# Designing a minibinder for an ImmA/IrrE family metallo-endopeptidase

Our target is an ImmA/IrrE family metallo-endopeptidase from an unclassified Corynebacterium.

Target sequence: MDLEATAENMEVKILPTPGLRDDLNAIYIHGHRVIFIQENLGPYTARSARTHELGHAHHKDEHSCSIRLERRADEWAAGALITPHDSREAEQLYGHRTGVIAWALGVTPHLVKVWRTMARTAPRKITVRN

Starting binder: MRSKEEVKRELREKFGEAAEDLFDGTVSEIKRHASDEEKKEEKLENLRNMLKALKERGPDFDLDVDEFVESVRREYSR

Predicted structure:
């Protein structure tokens, strides 16, 4: 996914800041349609954080989000960044450990866990009948 | 209570130039829509949400957001 093109399509600006708390990578401010992202993040963390906040933008979430809305943004980001084909291919090449898969897919281990939970409930093998 | 200039300066120090610019732009929108009550209130709410979000997620930023936003509302209510 091209995150810059996706942000432009949503009319969202992504802006750097040094000032977020150490445990936060990014925030979305809905009224302004701005994502502030913490400076100097590693590339996989930055990619995952930006996509998570774009999930809030997609769903038009306010700045104060419940656990349910945070989970929805995580699920949106995991679905945007991870495909069944790429996950299966990475597992065949490198094994199933979450950290290795996150490395192979260019995302955080957290998003791999989110994606796997989503895939566990998806009946893709069953729904291919006919 | 802090002036707009004091808040602007603190935003730049704590959250960087982009946050300062966003604050300036929001205040300018409030001023520009001073005679359009619906749009003015929308932009005042944008200002409130921005300041609350940054205060919630950044370094110590001691500001009574609601009182500050009300002072801005009064300034552009004439």
């Amino acid at each position: 996914m091209d995150l810059e093109a996706t942000a432009e399509n949503m009319e969202v600006k992504i802006l750097p800041t040094p000032g977020l708390r150490d445990d936060l990578n990014a925030i979305y401010i809905h009224g302004h349609r701005v994502i502030f992202i913490q400076e100097n993040l590693g590339p996989y963390t930055a990619r995952s954080a930006r996509t998570h906040e774009l999930g809030h933008a997609h769903h038009k979430d306010e700045h104060s989000c419940s656990i349910r809305l945070e989970r929805r943004a995580d699920e949106w980001a995991a679905g945007a960044l991870i495909t069944p084909h790429d996950s299966r291919e990475a597992e065949q090449l490198y094994g199933h450990r979450t950290g290795v898969i996150a490395w192979a897919l260019g995302v955080t281990p957290h998003l791999v866990k989110v994606w796997r939970t989503m895939a566990r409930t998806a009946p893709r093998k069953i729904t291919v009948r006919n | 209570m802090r002036s707009k200039e004091e808040v602007k300066r603190e935003l730049r120090e704590k959250f960087g130039e982009a946050a300062e610019d966003l604050f300036d732009g929001t205040v300018s929108e409030i001023k520009r829509h001073a005679s359009d009550e619906e749009k003015k209130e929308e932009k005042l709410e944008n200002l409130r949400n921005m300041l609350k979000a940054l205060k919630e997620r950044g370094p110590d930023f001691d500001l009574d957001v609601d009182e500050f936003v009300e002072s801005v509302r009064r300034e552009y209510s004439r």

Every structure and outcome here comes from computational prediction, and none has been measured.

## G16A

We begin with binder G16, a loop residue that only grazes target P18, and replace it with alanine. The replacement is predicted to destabilize the complex, so the starting design remains our baseline, the best design so far. The variant has no reliable pose. Glycine allows backbone angles that other residues resist, and this turn may need that freedom.

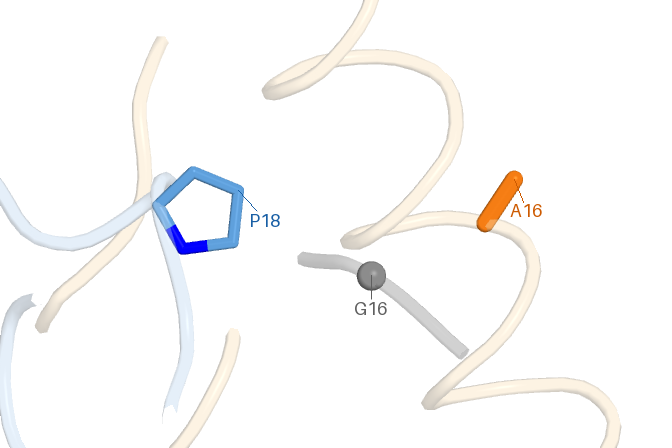
G16A near target P18, overlaid on the earlier pose, with the old side chain gray, the new one orange and target residues blue. Each close-up shows one of several predicted models, with close polar atoms joined by dashes; the text counts only contacts that most of the models share.

## L22I and N46V

Binder L22, in helix 2, packs against target H32, V34 and F36, while binder N46, in helix 3, rests on target G31. The predicted effect of replacing both is unfavorable, and we keep the baseline. No placement emerges with confidence. Both new residues branch close to the backbone, which helices tend to dislike, but this step cannot separate their effects.

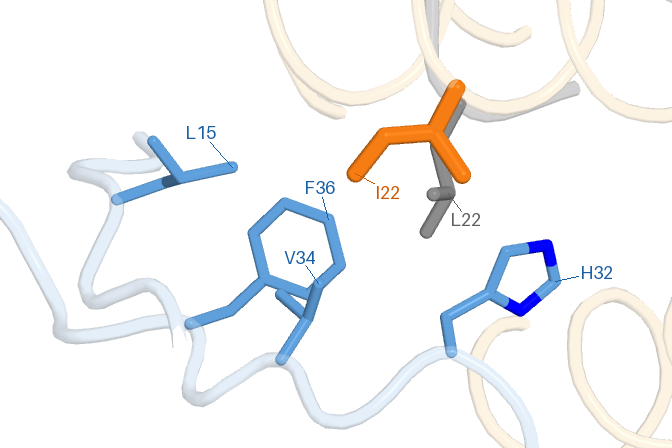
L22I with target L15, H32, V34 and F36.

## G16N and L22F

Now we pair replacements at the glycine beside target P18 and the leucine against target H32, V34 and F36. Introducing them sharply lowers predicted affinity, and the baseline stays. Again, the pose is uncertain. The phenyl ring may crowd a space that suits leucine, or the loop may miss its glycine.

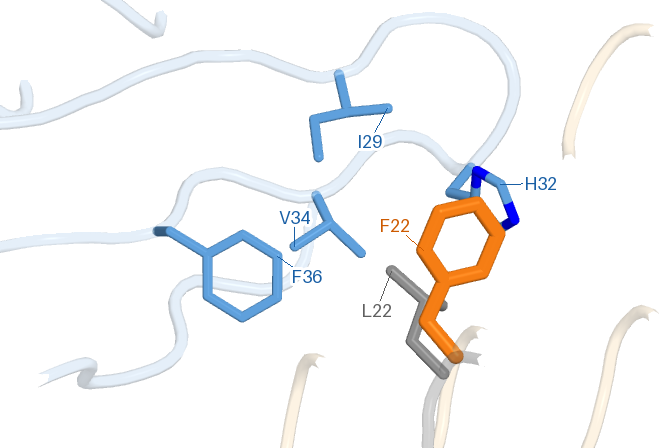
L22F overlaid on the earlier pose, with target I29, H32, V34 and F36.

## F15H and E56W

Binder F15 lies against target G19 and has a backbone-mediated hydrogen bond with target T17. Binder E56 has a similar bond with target R21. Carrying these replacements, the binder is probably weaker than the baseline in the model, so we drop them. There is no trustworthy pose to inspect. Histidine may pack less well than phenylalanine, and tryptophan removes a negative charge near the target's arginine.

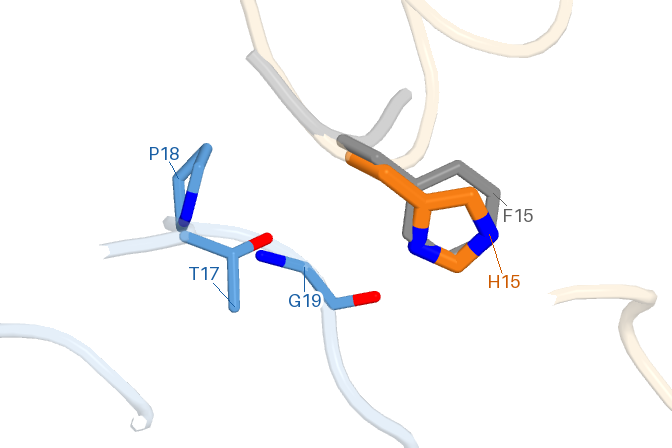
F15H with target T17, P18 and G19.

## N49Q and M50Y

In helix 3, binder N49 just brushes target H63, and binder M50 packs against target H32. Placed in the baseline, the pair seems favorable to predicted binding, and we carry both forward.

Binder Q49 now hydrogen-bonds to target H63, and binder Y50 spreads across target I29, H32 and F36. Binder A53 also meets target I29, while binder L54 and P59 lose their packing on target F36 and G19, respectively. Glutamine's extra carbon plausibly brings its amide within reach, and tyrosine offers a broad face to a largely nonpolar patch. The credit belongs to the pair.

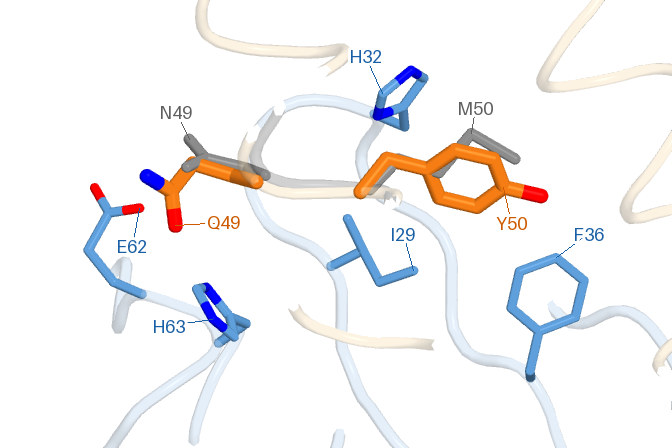
M50Y and N49Q with target I29, H32, F36, E62 and H63.

## A53N and G58W

Binder A53 sits against target I29 and H63, and binder G58, in the following loop, lightly touches target G19 and R21. This variant's predicted affinity sinks far below the baseline, so we leave it behind. Its placement is unresolved. A polar amide may fit poorly against the isoleucine, and tryptophan could disrupt the turn that ends the helix.

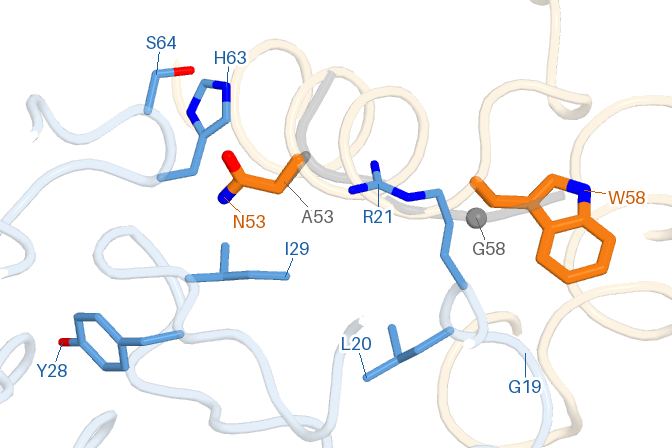
A53N and G58W overlaid on the earlier pose, with target G19, R21, I29 and H63.

## A19P and K52F

Binder A19 packs against target F36, while binder K52 has only a glancing contact with target H63. These replacements are predicted to destabilize the complex severely, and neither is kept. We get no dependable pose. Proline lacks a backbone hydrogen-bond donor and could distort helix 2, although the phenylalanine may also contribute.

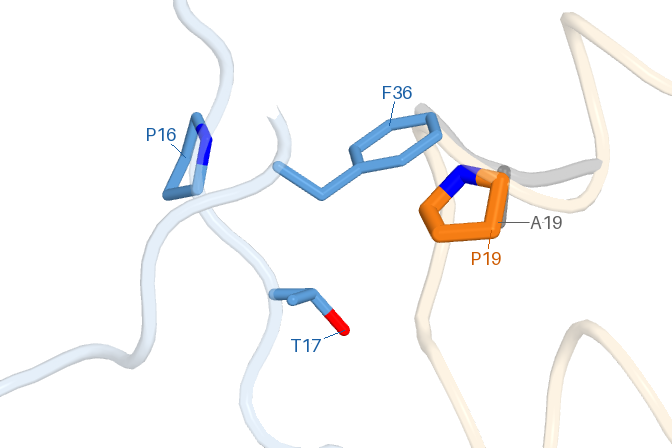
A19P with target P16, T17 and F36.

## R57A

Binder R57 packs against target L24 and I27 and hydrogen-bonds to the backbone of target H63. Its own backbone bonds to that of target R21. We trim it to alanine, and the computed call on binding is favorable, making this our new baseline.

The backbone bond survives, while the other listed contacts drop away. Binder L54 regains target F36, binder P59 meets target R21, and binder N46 leaves target G31. Perhaps a small, helix-friendly residue lets this end of the binder settle more comfortably. Notice that a side chain can touch a great deal and still be dispensable.

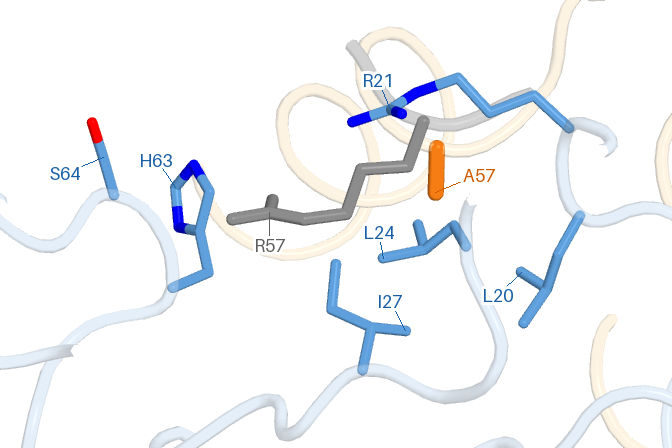
R57A with target R21, L24, I27 and H63.

## A18L and Y50W

Binder A18 rests on target L15, and binder Y50 covers target I29, H32 and F36. Enlarging both greatly decreases predicted affinity, so the baseline holds. The model cannot place the variant confidently. Both sites are already in contact, and extra bulk at either could push the surfaces apart.

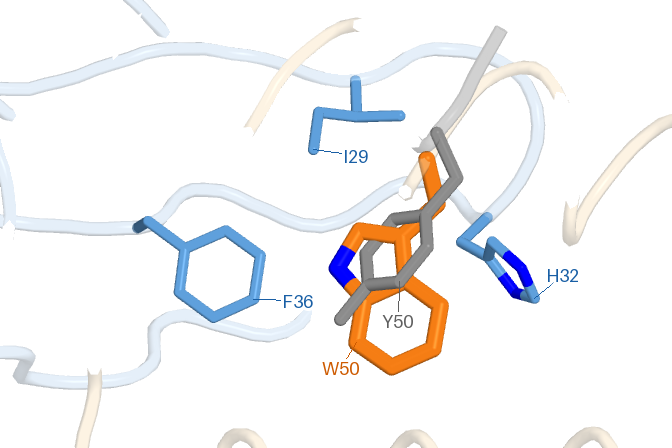
Y50W with target I29, H32 and F36.

## K52G and A53E

We return to binder K52, at the edge of target H63, and binder A53, against target I29 and H63. With these replacements, the binder is expected to be much weaker than the baseline, and we discard them. Binder G52 has no consistent target contact, and binder E53 retains only I29. Glycine may loosen the helix, while glutamate puts a charge against a nonpolar side chain.

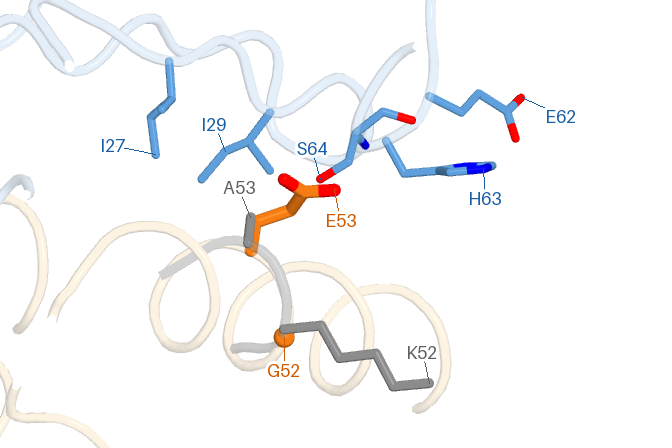
A53E and K52G with target I27, I29, E62 and H63.

## T26Y

Binder T26, in helix 2, hydrogen-bonds to target H32. In the prediction, tyrosine here seems strongly unfavorable to binding, so threonine stays. This single replacement leaves no convincing pose. Both residues carry a hydroxyl, but tyrosine holds it much farther out, probably forfeiting the bond and crowding the histidine.

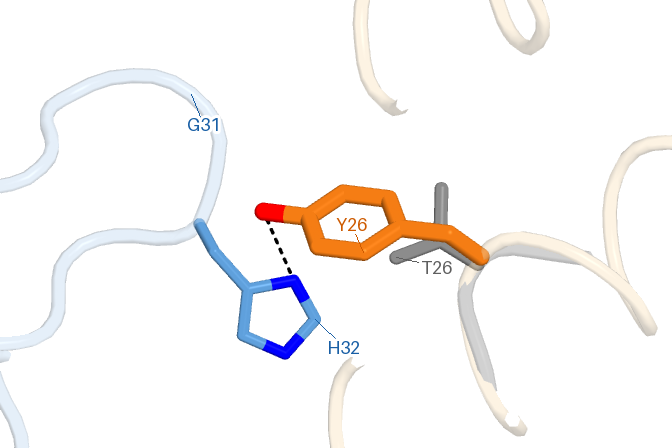
T26Y with target G31 and H32.

## T26D and Q49N

This step changes two hydrogen-bonding residues: binder T26, which meets target H32, and binder Q49, which bonds to and packs against target H63. Predicted affinity falls far below the baseline, which we retain. The pose is again in doubt. Asparagine made little contact here in the starting design and may be too short, while aspartate changes both charge and geometry beside H32.

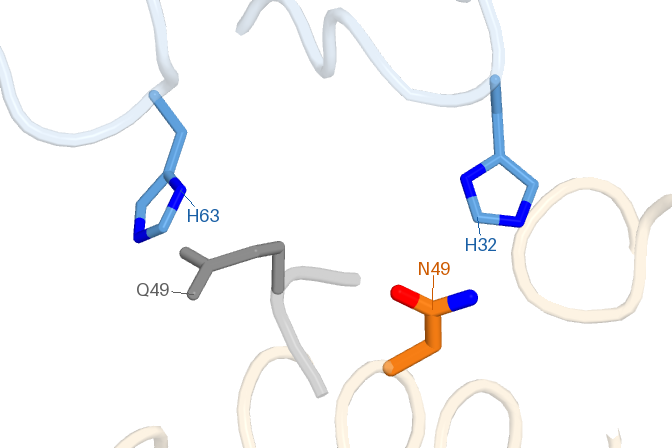
Q49N overlaid on the earlier pose, with target H32 and H63.

## R2M and D21E

Neither binder R2, near the chain's start, nor binder D21, in helix 2, has a steady contact with the target. Replacing them is predicted to stabilize the complex, and both enter the baseline.

The new residues also stay clear of the target. Binder N46 recovers target G31, while binder L22 loses target H32 and binder P59 loses target R21. These contacts do not explain the gain. Glutamate favors helices more than aspartate does, so an effect on the binder's own fold is possible.

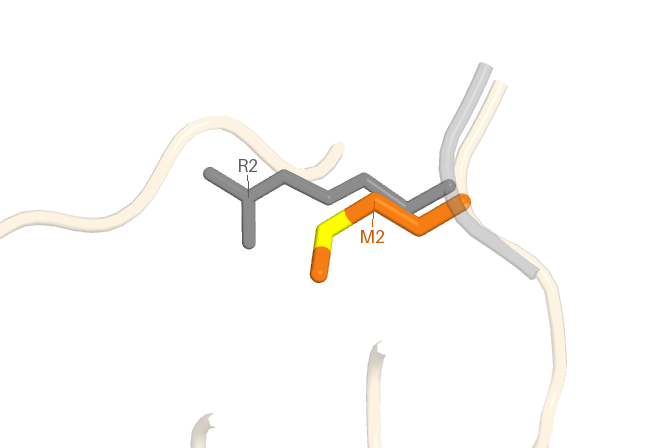
R2M, with no target residue close enough to be drawn.

## N46V and Q49R

Binder N46 lies on target G31, and binder Q49 hydrogen-bonds to target H63. The computed call on this pair is roughly neutral, so the baseline is unchanged.

Binder V46 keeps the G31 contact, and binder R49 switches to a salt bridge with target E62. Binder K14 gains a backbone-to-backbone bond with target G19, and binder L22 regains target H32. One polar link may simply substitute for another. Valine's apparent tolerance here also points suspicion toward L22I in our earlier step, without proving it.

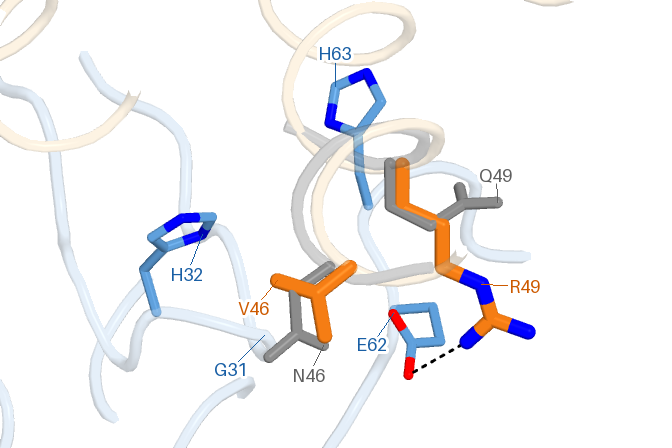
N46V and Q49R with target G31, H32, E62 and H63.

## Y50T and A57Y

Binder Y50 spans target I29, H32 and F36. Binder A57 has its backbone bond to target R21 and, in this baseline, touches target I27. Introducing the two replacements decreases predicted affinity, and we keep neither.

Binder T50 hydrogen-bonds to target H32 but gives up the broad packing. Binder Y57 keeps the backbone bond, packs on target L24, I27 and H63, and bonds to the H63 backbone, much as arginine did. Binder L22, T26 and N46 also gain packing on target H32. These additions may not repay the lost ring at 50, or bulk at 57 may itself be costly.

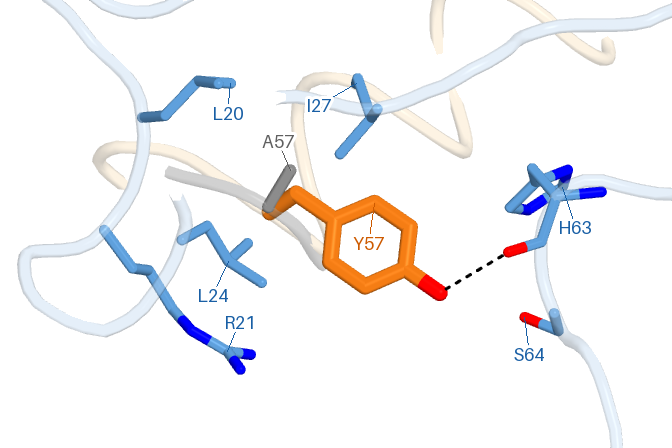
A57Y with target R21, L24, I27 and H63.

## L54K and E56D

Binder L54 packs against target F36, and binder E56 has its backbone-mediated bond with target R21. Carrying these replacements, the binder is probably far weaker in the model, and the baseline stands. No clear pose is found. Lysine brings charge to a hydrophobic contact, and aspartate is a poorer helix former, so either could be responsible.

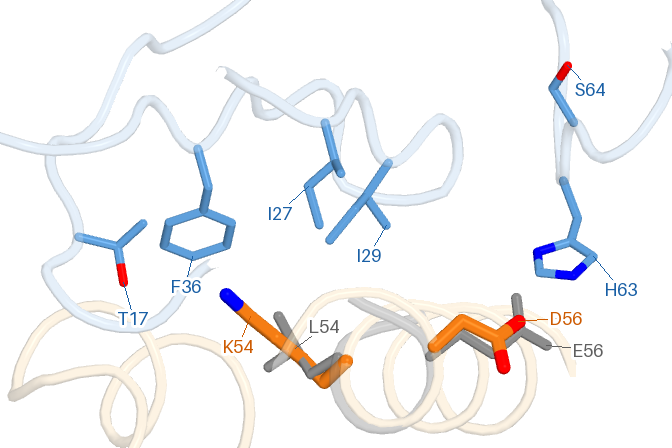
L54K and E56D with target T17, I27, I29, F36 and H63.

## L47Y and P59W

Binder L47, in helix 3, makes no lasting target contact, and binder P59, in a loop, only skims target G19. The pair seems unfavorable to predicted binding, so we set it aside. Neither new ring engages the target consistently, though binder F15 gains target L20 and binder L22 regains target H32. The contacts leave the loss unexplained, and the cause may lie within the binder's fold.

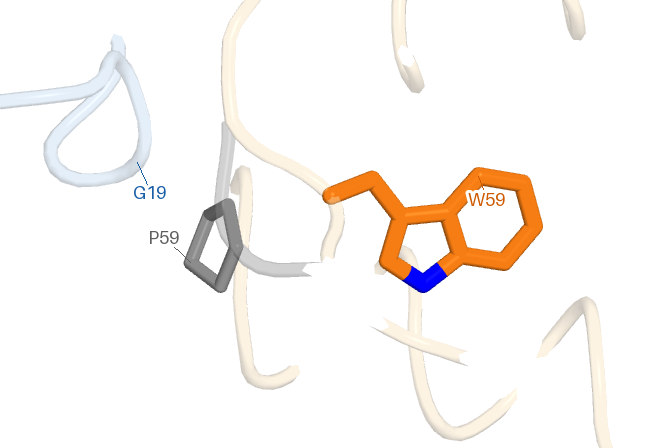
P59W with target G19.

## What this target wants from a binder

The best design carries N49Q, M50Y, R57A, R2M and D21E. It is predicted to bind far better than the start, with a confidently modelled interface.

Final binder: MMSKEEVKRELREKFGEAAEELFDGTVSEIKRHASDEEKKEEKLENLRQYLKALKEAGPDFDLDVDEFVESVRREYSR

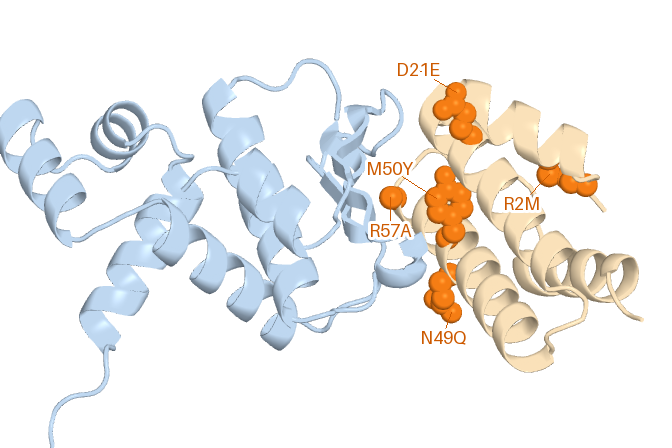
The final complex, with the target pale blue, the binder pale orange and side chains that differ from the start shown as orange spheres.

The predictions favor a closely fitted nonpolar center. Binder A19, L22, Y50 and L54 surround target F36, with L22 also reaching target V34 and Y50 covering target I29 and H32. Small alanines suit binder positions 18, 53 and 57, against target L15, I29 and I27, respectively.

Around that center, they favor polar groups with the right reach: binder T26 for target H32, and binder Q49 for target H63, with arginine toward target E62 a possible alternative. Backbone-mediated bonds link binder F15 to target T17, and binder E56 and A57 to target R21.

They discourage replacing the binder's loop glycine at 16 or putting tyrosine at 26. More tentatively, since the evidence comes from paired replacements, they argue against extra bulk at binder positions 18, 22 and 50, polar or charged residues at 53 and 54, and proline or glycine in the contacting helices. Throughout, they favor a good fit over simply adding contacts.